# Shaping a nanobody against a RelE/ParE family toxin

The target, a type II toxin-antitoxin system RelE/ParE family toxin from Gammaproteobacteria: MANYPLRFQSRAEKDLAGLPRKDQIHIIKGITALQNNLFGDIKKLKSTHPEYRLRVGDYRILFEIVDSIIIIHRVGHRREIYR

The starting binder, a 121-residue nanobody: QVQLVESGGGSVQAGGSLRLSCAASGYVFELLRIAWFRQAPGKGDERVAVIEIINGFTNYADSVKGRFTISQDNAKNTVYLQMNSLKPEDTALYYCASGRLFDPAREYRNWGQGTQVTVSS

Predicted starting complex, target first:
Amino acid sequence: MANYPLRFQSRAEKDLAGLPRKDQIHIIKGITALQNNLFGDIKKLKSTHPEYRLRVGDYRILFEIVDSIIIIHRVGHRREIYR
Amino acid sequence: QVQLVESGGGSVQAGGSLRLSCAASGYVFELLRIAWFRQAPGKGDERVAVIEIINGFTNYADSVKGRFTISQDNAKNTVYLQMNSLKPEDTALYYCASGRLFDPAREYRNWGQGTQVTVSS
């Protein structure tokens, strides 16, 4: 079945912890949906690591997929995440 | 790191009710799974109920289904265990534990100190 196991890197947990509660909830739900057959607004970023970005409202979640495991690297506002 | 503080234990007659509280702090609440365990004298630990905070999904041990209800108040970062129709065999040390939503091993990383529930016949 296309339900991907998922891990957070420590930085992503810290990123998420610093956000308002309502945004945390929205992002966590988006990440949960990502586990279901990569559902979501995903873009592959050119020449970057991690190479994938999930969009949840004004936020971006940077991730990679290694051996069918989603690894969340960063969570941040769209204005700040690419700096 | 997650800190868990239980309250609400005590003594009650068979057929009575108690509500336990588990207040969590130190982590993103919605990333937690929180469970209630109990340990009765001469028995191993039993997980009686668990809740996934983000989605509200619950699961119960057969021994407590229909009598115990686990719930959450996200504004207070708190999980409750409502225990109704209590029986003497529900007498135990009750404690909460937390794990991570996305942990494939489903391990509990943090444990509370526990609160005693005593049900007299």
């Amino acid at each position: 079945m296309a339900n991907y196991p998922l891990r957070f890197q420590s930085r992503a947990e810290k990123d998420l912890a610093g956000l308002p509660r309502k945004d945390q909830i929205h992002i966590i739900k988006g990440i949960t949906a990502l586990q279901n057959n990569l559902f979501g607004d995903i873009k592959k970023l050119k020449s970057t690591h991690p190479e994938y970005r999930l969009r949840v409202g004004d936020y971006r979640i940077l991730f990679e997929i290694v051996d069918s495991i989603i690894i969340i690297h960063r969570v941040g506002h769209r204005r700040e995440i690419y700096r | 790191q997650v800190q868990l503080v239980e309250s609400g234990g005590g003594s009650v007659q068979a057929g009575g009710s108690l509500r336990l509280s588990c207040a969590a702090s130190g982590y993103v609440f919605e990333l937690l799974r929180i469970a209630w365990f109990r340990q009765a004298p001469g028995k191993g630990d039993e997980r009686v109920a668990v809740i996934e905070i983000i989605n509200g999904f619950t699961n119960y041990a057969d021994s407590v289904k229909g009598r115990f209800t686990i719930s959450q108040d996200n504004a207070k970062n708190t999980v409750y265990l409502q225990m109704n129709s209590l029986k003497p065999e529900d007498t135990a040390l009750y404690y909460c534990a937390s794990g991570r939503l996305f942990d494939p091993a489903r391990e509990y990383r943090n444990w509370g100190q526990g609160t005693q529930v005593t049900v007299s016949s």

The site spans a target strand bearing Leu6 and Phe8 and a helical surface that includes Glu13, Arg21, Ile25 and Ile28. Numbering runs sequentially along each chain, not by an antibody scheme. All structures and binding outcomes here are computed, not measured. Each trial makes one swap in the binder and is compared with the best design so far.

## 1. p.Leu31Ile

Leu31 in CDR1 packs against target Phe8, Leu16 and Ile28. How does isoleucine affect binding?

Predicted binding is greatly impaired, and no reliable pose emerges. Branching closer to the backbone may fit this hydrophobic patch poorly.

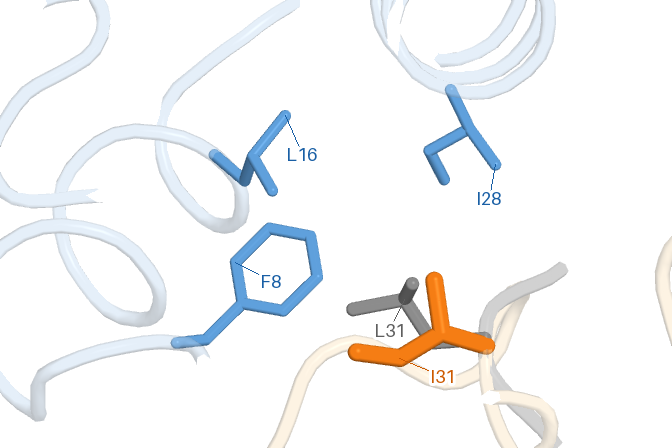
p.Leu31Ile by target Phe8, Leu16 and Ile28, with the old side chain gray, the new one orange and target residues blue. These views use one predicted model apiece and draw its polar contacts as dashes; only those that persist from model to model count as bonds in the text.

## 2. p.Glu30Met

Glu30 in CDR1 lies against target Arg21 and Ile25, forming a salt bridge with the arginine. Does methionine increase binding, decrease it or leave it unchanged?

Predicted binding increases, and Met30 is carried forward. It gives up the salt bridge but keeps the packing, probably offering Ile25 and the arginine's carbon chain a better nonpolar partner.

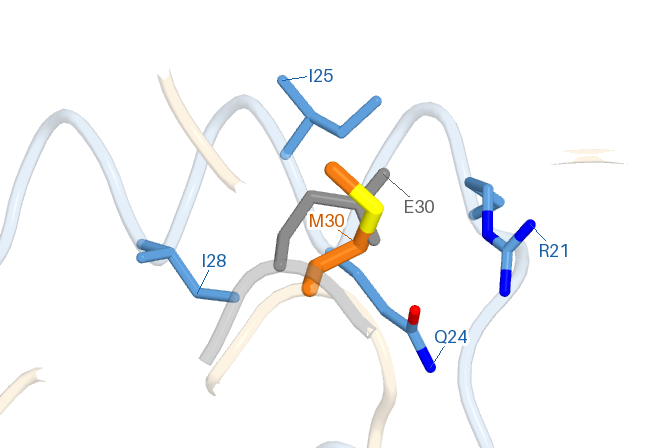
p.Glu30Met by target Arg21, Gln24, Ile25 and Ile28.

## 3. p.Phe102Trp

Phe102 in CDR3 touches target Leu6, Phe8, Ile28, Ile31, Thr32 and Gln35. With tryptophan, does the binder hold on any differently?

Yes, its modelled hold is far weaker. Trp102 retains only Leu6, Phe8 and Ile28, and binder Ile54 leaves target Lys29. The larger ring seems to sit poorly in these surroundings.

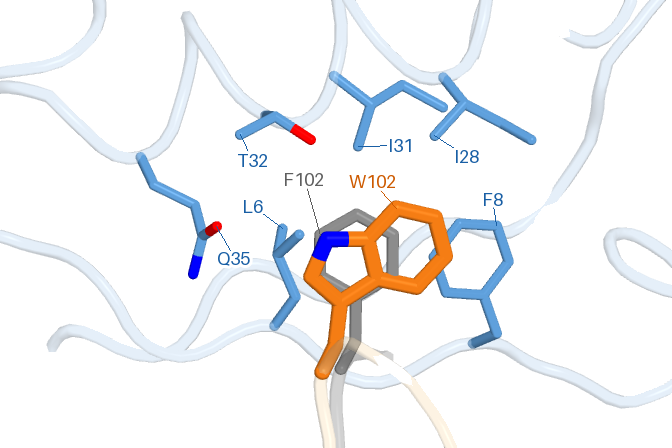
p.Phe102Trp by target Leu6, Phe8, Ile28, Ile31, Thr32 and Gln35.

## 4. p.Leu31Ile

Now beside Met30, Leu31 still rests on target Phe8, Leu16 and Ile28. Could isoleucine tighten the hold?

No, a much looser hold is predicted. Ile31 finds no stable contact and the pose shifts: binder Phe29 moves onto target Leu16 and Ala17, while binder Tyr27 loses its hydrogen bond to target Glu13. Leucine's shape appears to anchor the loop.

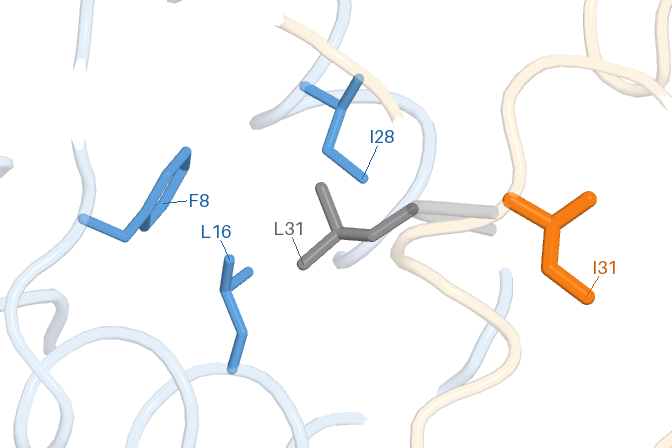
p.Leu31Ile by target Phe8, Leu16 and Ile28.

## 5. p.Phe29Leu

Phe29 in CDR1 only grazes target Arg21. What does leucine do to binding?

Computed binding is severely impaired, with no dependable pose. So faint a contact cannot explain this; the ring may support the loop itself.

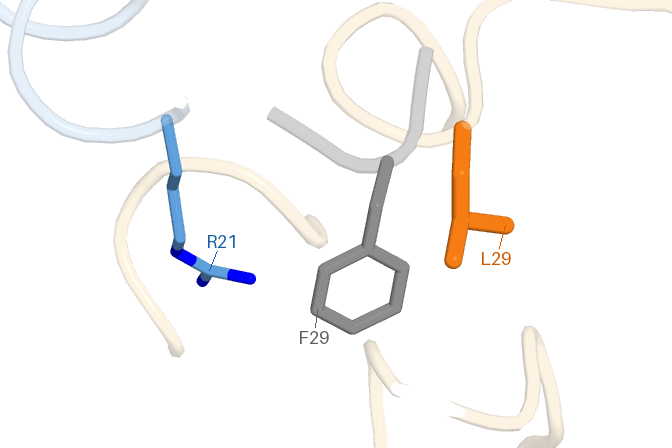
p.Phe29Leu near target Arg21.

## 6. p.Ile54Leu

Ile54 in CDR2 covers target Ile25, Ile28 and Lys29. With leucine, does binding rise, fall or stay level?

It is predicted to fall sharply. Leu54 keeps only Ile28, and binder Leu31 and Phe102 also shed contacts. Isoleucine's branching probably matches this helix face better.

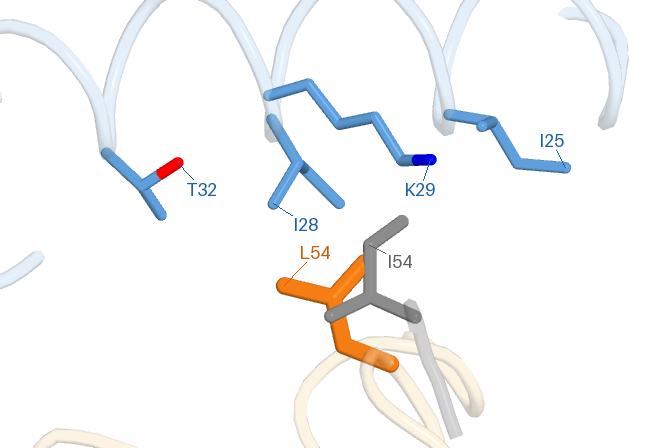
p.Ile54Leu by target Ile25, Ile28, Lys29 and Thr32.

## 7. p.Met30Ser

Met30 leans on target Arg21 and Ile25. Does serine change the binder's grip?

Yes, the predicted grip is much weaker. Ser30 hydrogen-bonds to target Gln24 but loses the packing, and binder Ile54 slips off target Lys29. A small polar group seems a poor substitute for a long nonpolar chain.

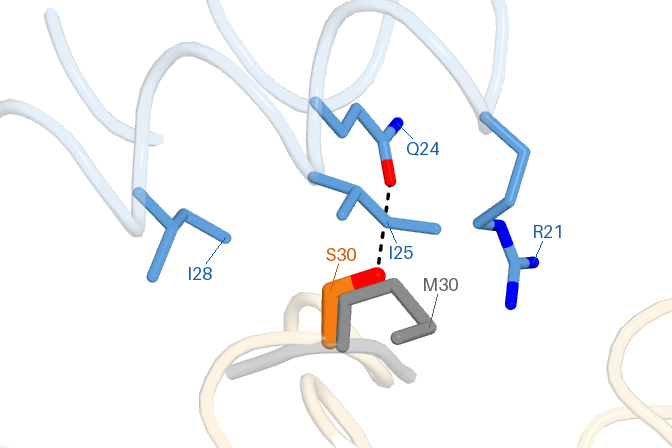
p.Met30Ser by target Arg21, Gln24, Ile25 and Ile28.

## 8. p.Phe29Ala

Phe29 just brushes target Arg21. Could alanine give a tighter hold?

No, the modelled hold is far looser, and the binder has no convincing placement. Removing the ring may leave CDR1 without internal support.

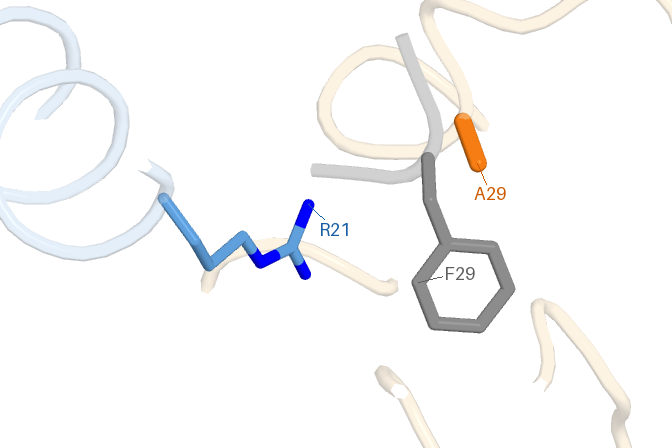
p.Phe29Ala near target Arg21.

## 9. p.Phe102Leu

Phe102 spans target Leu6, Phe8, Ile28, Ile31, Thr32 and Gln35. How does binding fare with leucine?

It is predicted to be badly impaired, and the pose becomes uncertain. Leucine is hydrophobic too, but may lack the broad, flat face this patch needs.

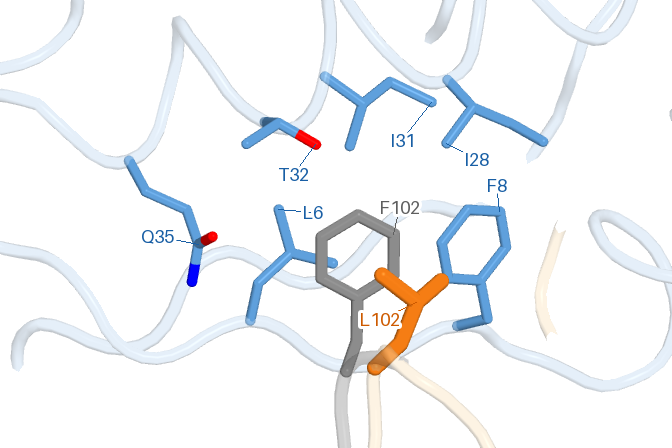
p.Phe102Leu laid onto the earlier design's pose, by target Leu6, Phe8, Ile28, Ile31, Thr32 and Gln35.

## 10. p.Tyr27Phe

Tyr27 in CDR1 packs against target Glu13 and hydrogen-bonds to it. Is binding increased, decreased or unchanged with phenylalanine?

Predicted binding is essentially unchanged, and Tyr27 stays. Phe27 keeps the packing without the hydrogen bond, suggesting the hydroxyl adds little.

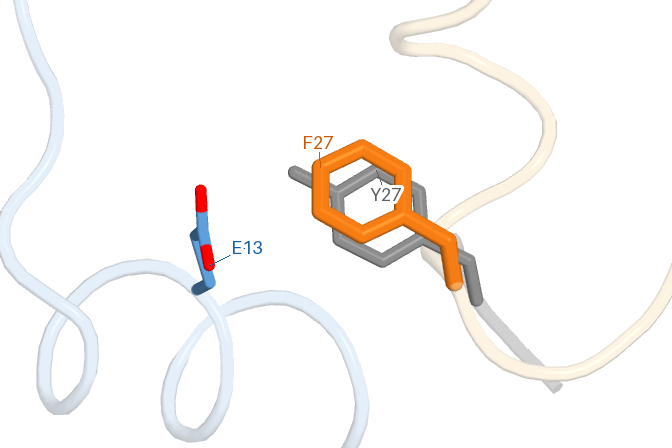
p.Tyr27Phe by target Glu13.

## 11. p.Val28Trp

Val28 in CDR1 sits against target Ala17. Does the binder hold differently with tryptophan?

Yes, it is predicted to lose much of its hold, and no trustworthy pose is found. There is probably too little room against the helix for so large a ring.

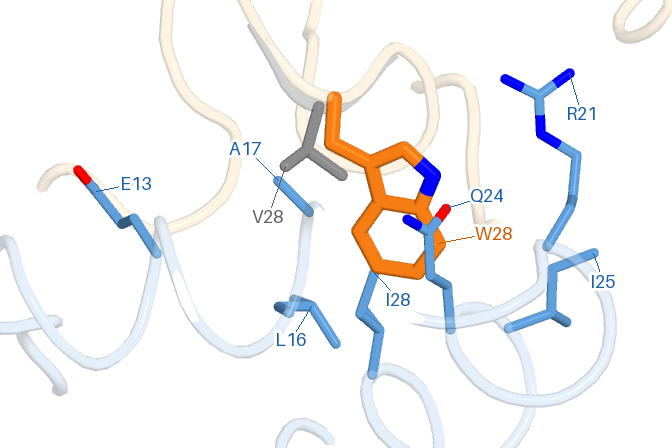
p.Val28Trp laid onto the earlier design's pose, with nearby target residues including Leu16, Ala17 and Gln24.

## 12. p.Leu31Gly

Leu31 nestles among target Phe8, Leu16 and Ile28. Could glycine strengthen the hold?

No, the computed hold is far weaker, with no settled pose. Glycine likely leaves the patch unfilled and makes the loop more flexible.

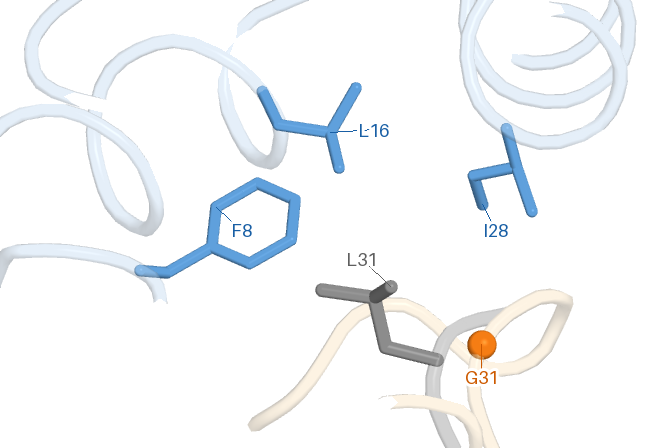
p.Leu31Gly by target Phe8, Leu16 and Ile28.

## 13. p.Leu101Phe

Leu101 in CDR3 makes only glancing contact with target Ile28 and Thr32. What is the effect of phenylalanine?

Predicted binding improves, and Phe101 joins Met30 in the best design so far. The ring packs against target Leu6, Ile28 and Thr32, apparently filling space that leucine left open. Meanwhile binder Phe102 withdraws from target Ile28 and Ile31, and binder Leu31 from target Leu16.

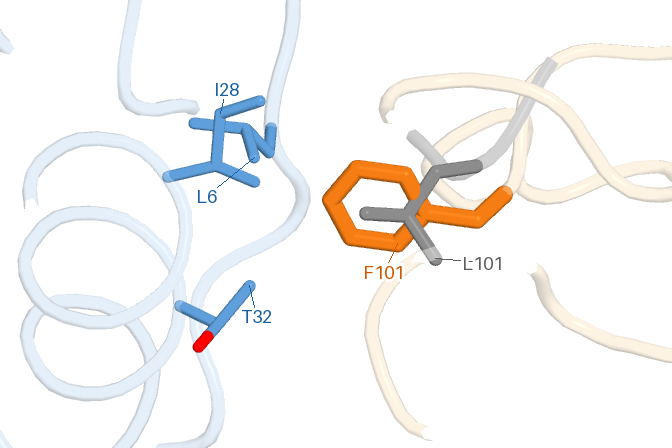
p.Leu101Phe by target Leu6, Ile28 and Thr32.

## 14. p.Phe102Leu

Beside Phe101, Phe102 now rests on target Leu6 and Phe8. Does leucine raise binding, lower it or make no difference?

It greatly lowers predicted binding, again leaving no reliable pose. A neighbouring ring does not seem to replace the aromatic contact with the strand.

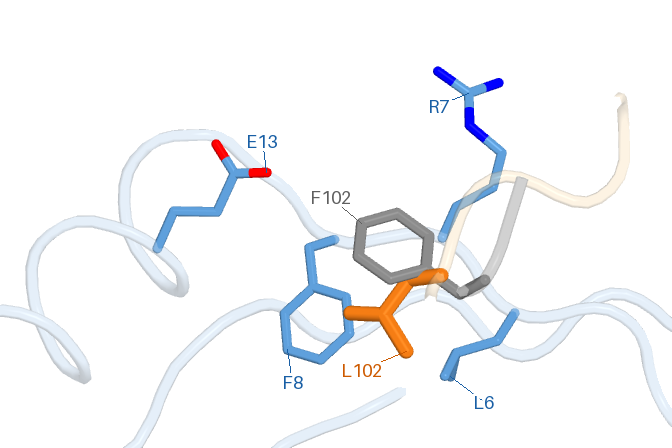
p.Phe102Leu laid onto the earlier design's pose, by target Leu6, Arg7, Phe8 and Glu13.

## 15. p.Phe29His

Phe29 still scarcely meets target Arg21. Does histidine alter the hold?

Yes, the expected hold is much weaker and the placement uncertain. Target contacts do not explain it. With leucine and alanine faring similarly, the loop may need a ring that is both large and nonpolar.

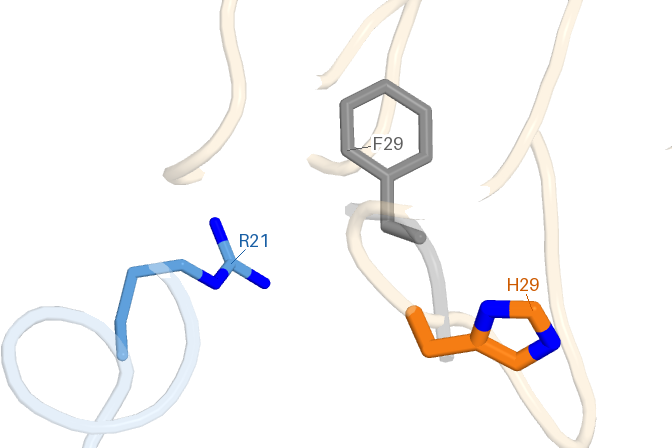
p.Phe29His near target Arg21.

## 16. p.Val28Leu

Val28 now touches target Leu16 and Ala17. Could leucine make the hold tighter?

No, it is predicted to be far looser. Leu28 keeps those contacts and adds target Gln24, but binder Phe101 loses target Thr32. The extra bulk may nudge the binder out of its fit.

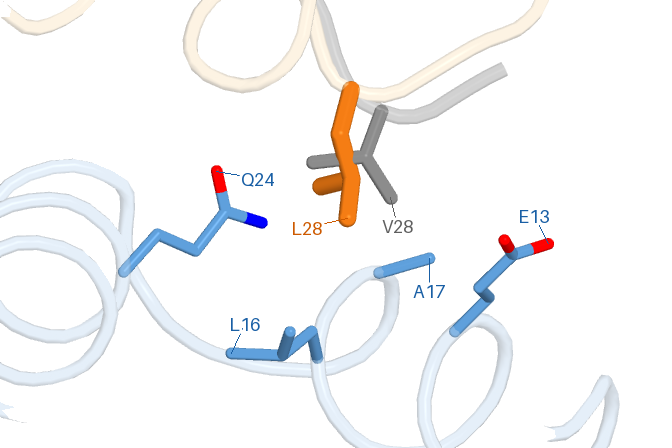
p.Val28Leu by target Glu13, Leu16, Ala17 and Gln24.

## 17. p.Phe101Tyr

Phe101 lies on target Leu6, Ile28 and Thr32. How does binding respond to tyrosine?

Predicted binding is impaired. Tyr101 keeps Ile28 and hydrogen-bonds to Thr32, but no longer packs against Leu6 or Thr32. The new bond apparently fails to repay the lost nonpolar contact.

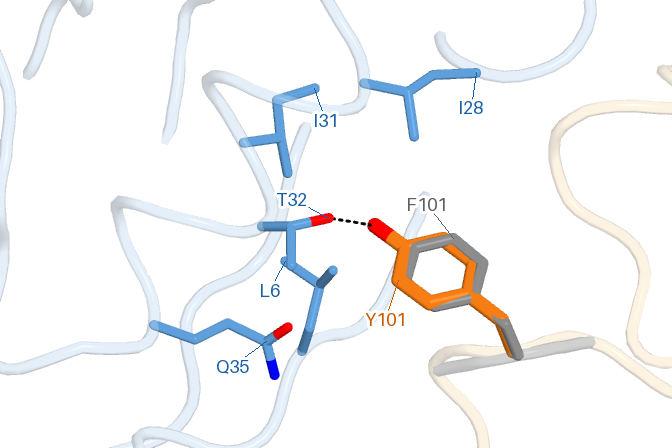
p.Phe101Tyr by target Leu6, Ile28, Ile31, Thr32 and Gln35.

## 18. p.Met30Glu

Met30 packs against target Arg21 and Ile25. With Phe101 present, does restoring glutamate increase, decrease or preserve binding?

Computed binding decreases steeply. Glu30 only skims target Ile25 and Lys29, and the salt bridge does not return. Binder Val28 also loses target Leu16, and binder Ile54 loses target Ile25. Nonpolar packing again seems more useful here than charge.

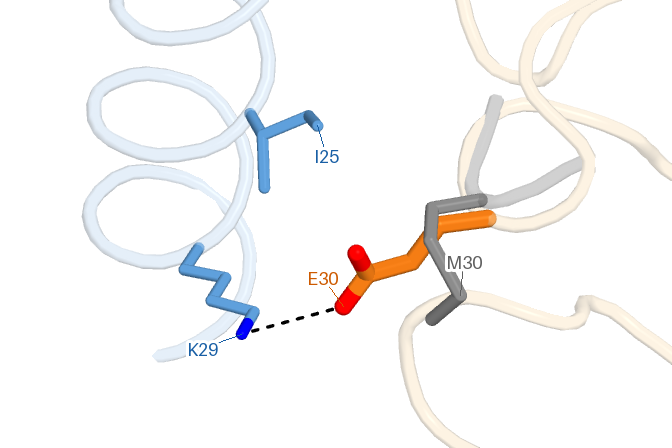
p.Met30Glu by target Ile25 and Lys29, with the old binder laid onto the new pose.

## 19. p.Phe102Trp

With Phe101 next door, Phe102 contacts target Leu6 and Phe8. Does tryptophan change how the binder holds on?

Yes, it is predicted to hold better, and Trp102 is kept. It packs along target Leu6, Arg7 and Phe8 and gains a backbone hydrogen bond with Arg7. The same swap fared far worse in trial 3, where the only difference was Leu101. Phe101 probably covers the helix, freeing the larger ring to lie along the strand.

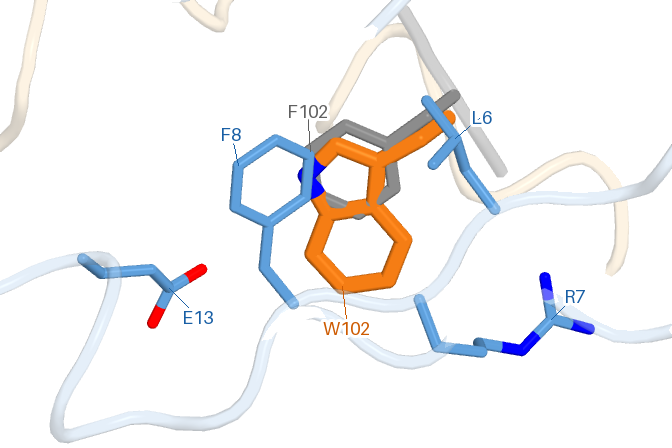
p.Phe102Trp by target Leu6, Arg7, Phe8 and Glu13.

## What does this target want from a binder?

The best design overall carries p.Glu30Met + p.Leu101Phe + p.Phe102Trp. Its predicted binding is far better than the start's, and its interface is modelled with confidence.

Its sequence: QVQLVESGGGSVQAGGSLRLSCAASGYVFMLLRIAWFRQAPGKGDERVAVIEIINGFTNYADSVKGRFTISQDNAKNTVYLQMNSLKPEDTALYYCASGRFWDPAREYRNWGQGTQVTVSS

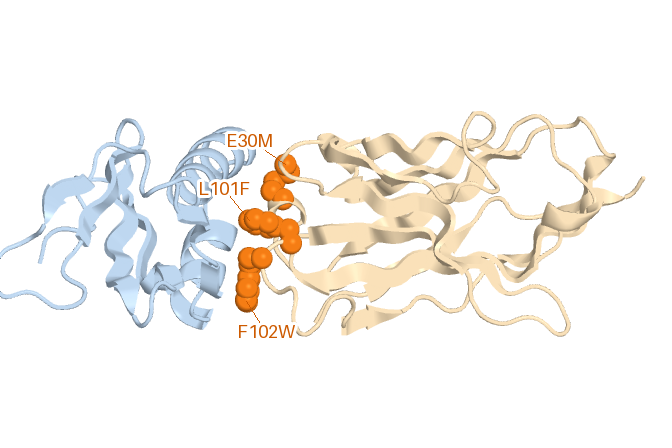
The final complex, with the target pale blue, the binder pale orange and side chains that differ from the start as orange spheres.

The predictions favor closely fitted hydrophobic side chains around target Phe8 and Ile28. Binder Leu31 meets both, along with target Leu16, while binder Ile54 covers target Ile25, Ile28 and Lys29. In CDR3 they favor a nonpolar ring at 101, bridging strand and helix, and an aromatic at 102, with tryptophan preferred only once Phe101 is present.

In CDR1 they favor a compact valine at 28, a long nonpolar methionine at 30, and phenylalanine at 29 despite its minimal target contact. Position 27 accepts tyrosine or phenylalanine against target Glu13. The binder's framework residues Asn74 and Asn77 hydrogen-bond to target Arg21, though no swap tests them.

The predictions argue against exchanging leucine and isoleucine at 31 or 54, enlarging 28, shrinking 29, 31 or 102, and trading packing for a polar contact at 30 or 101.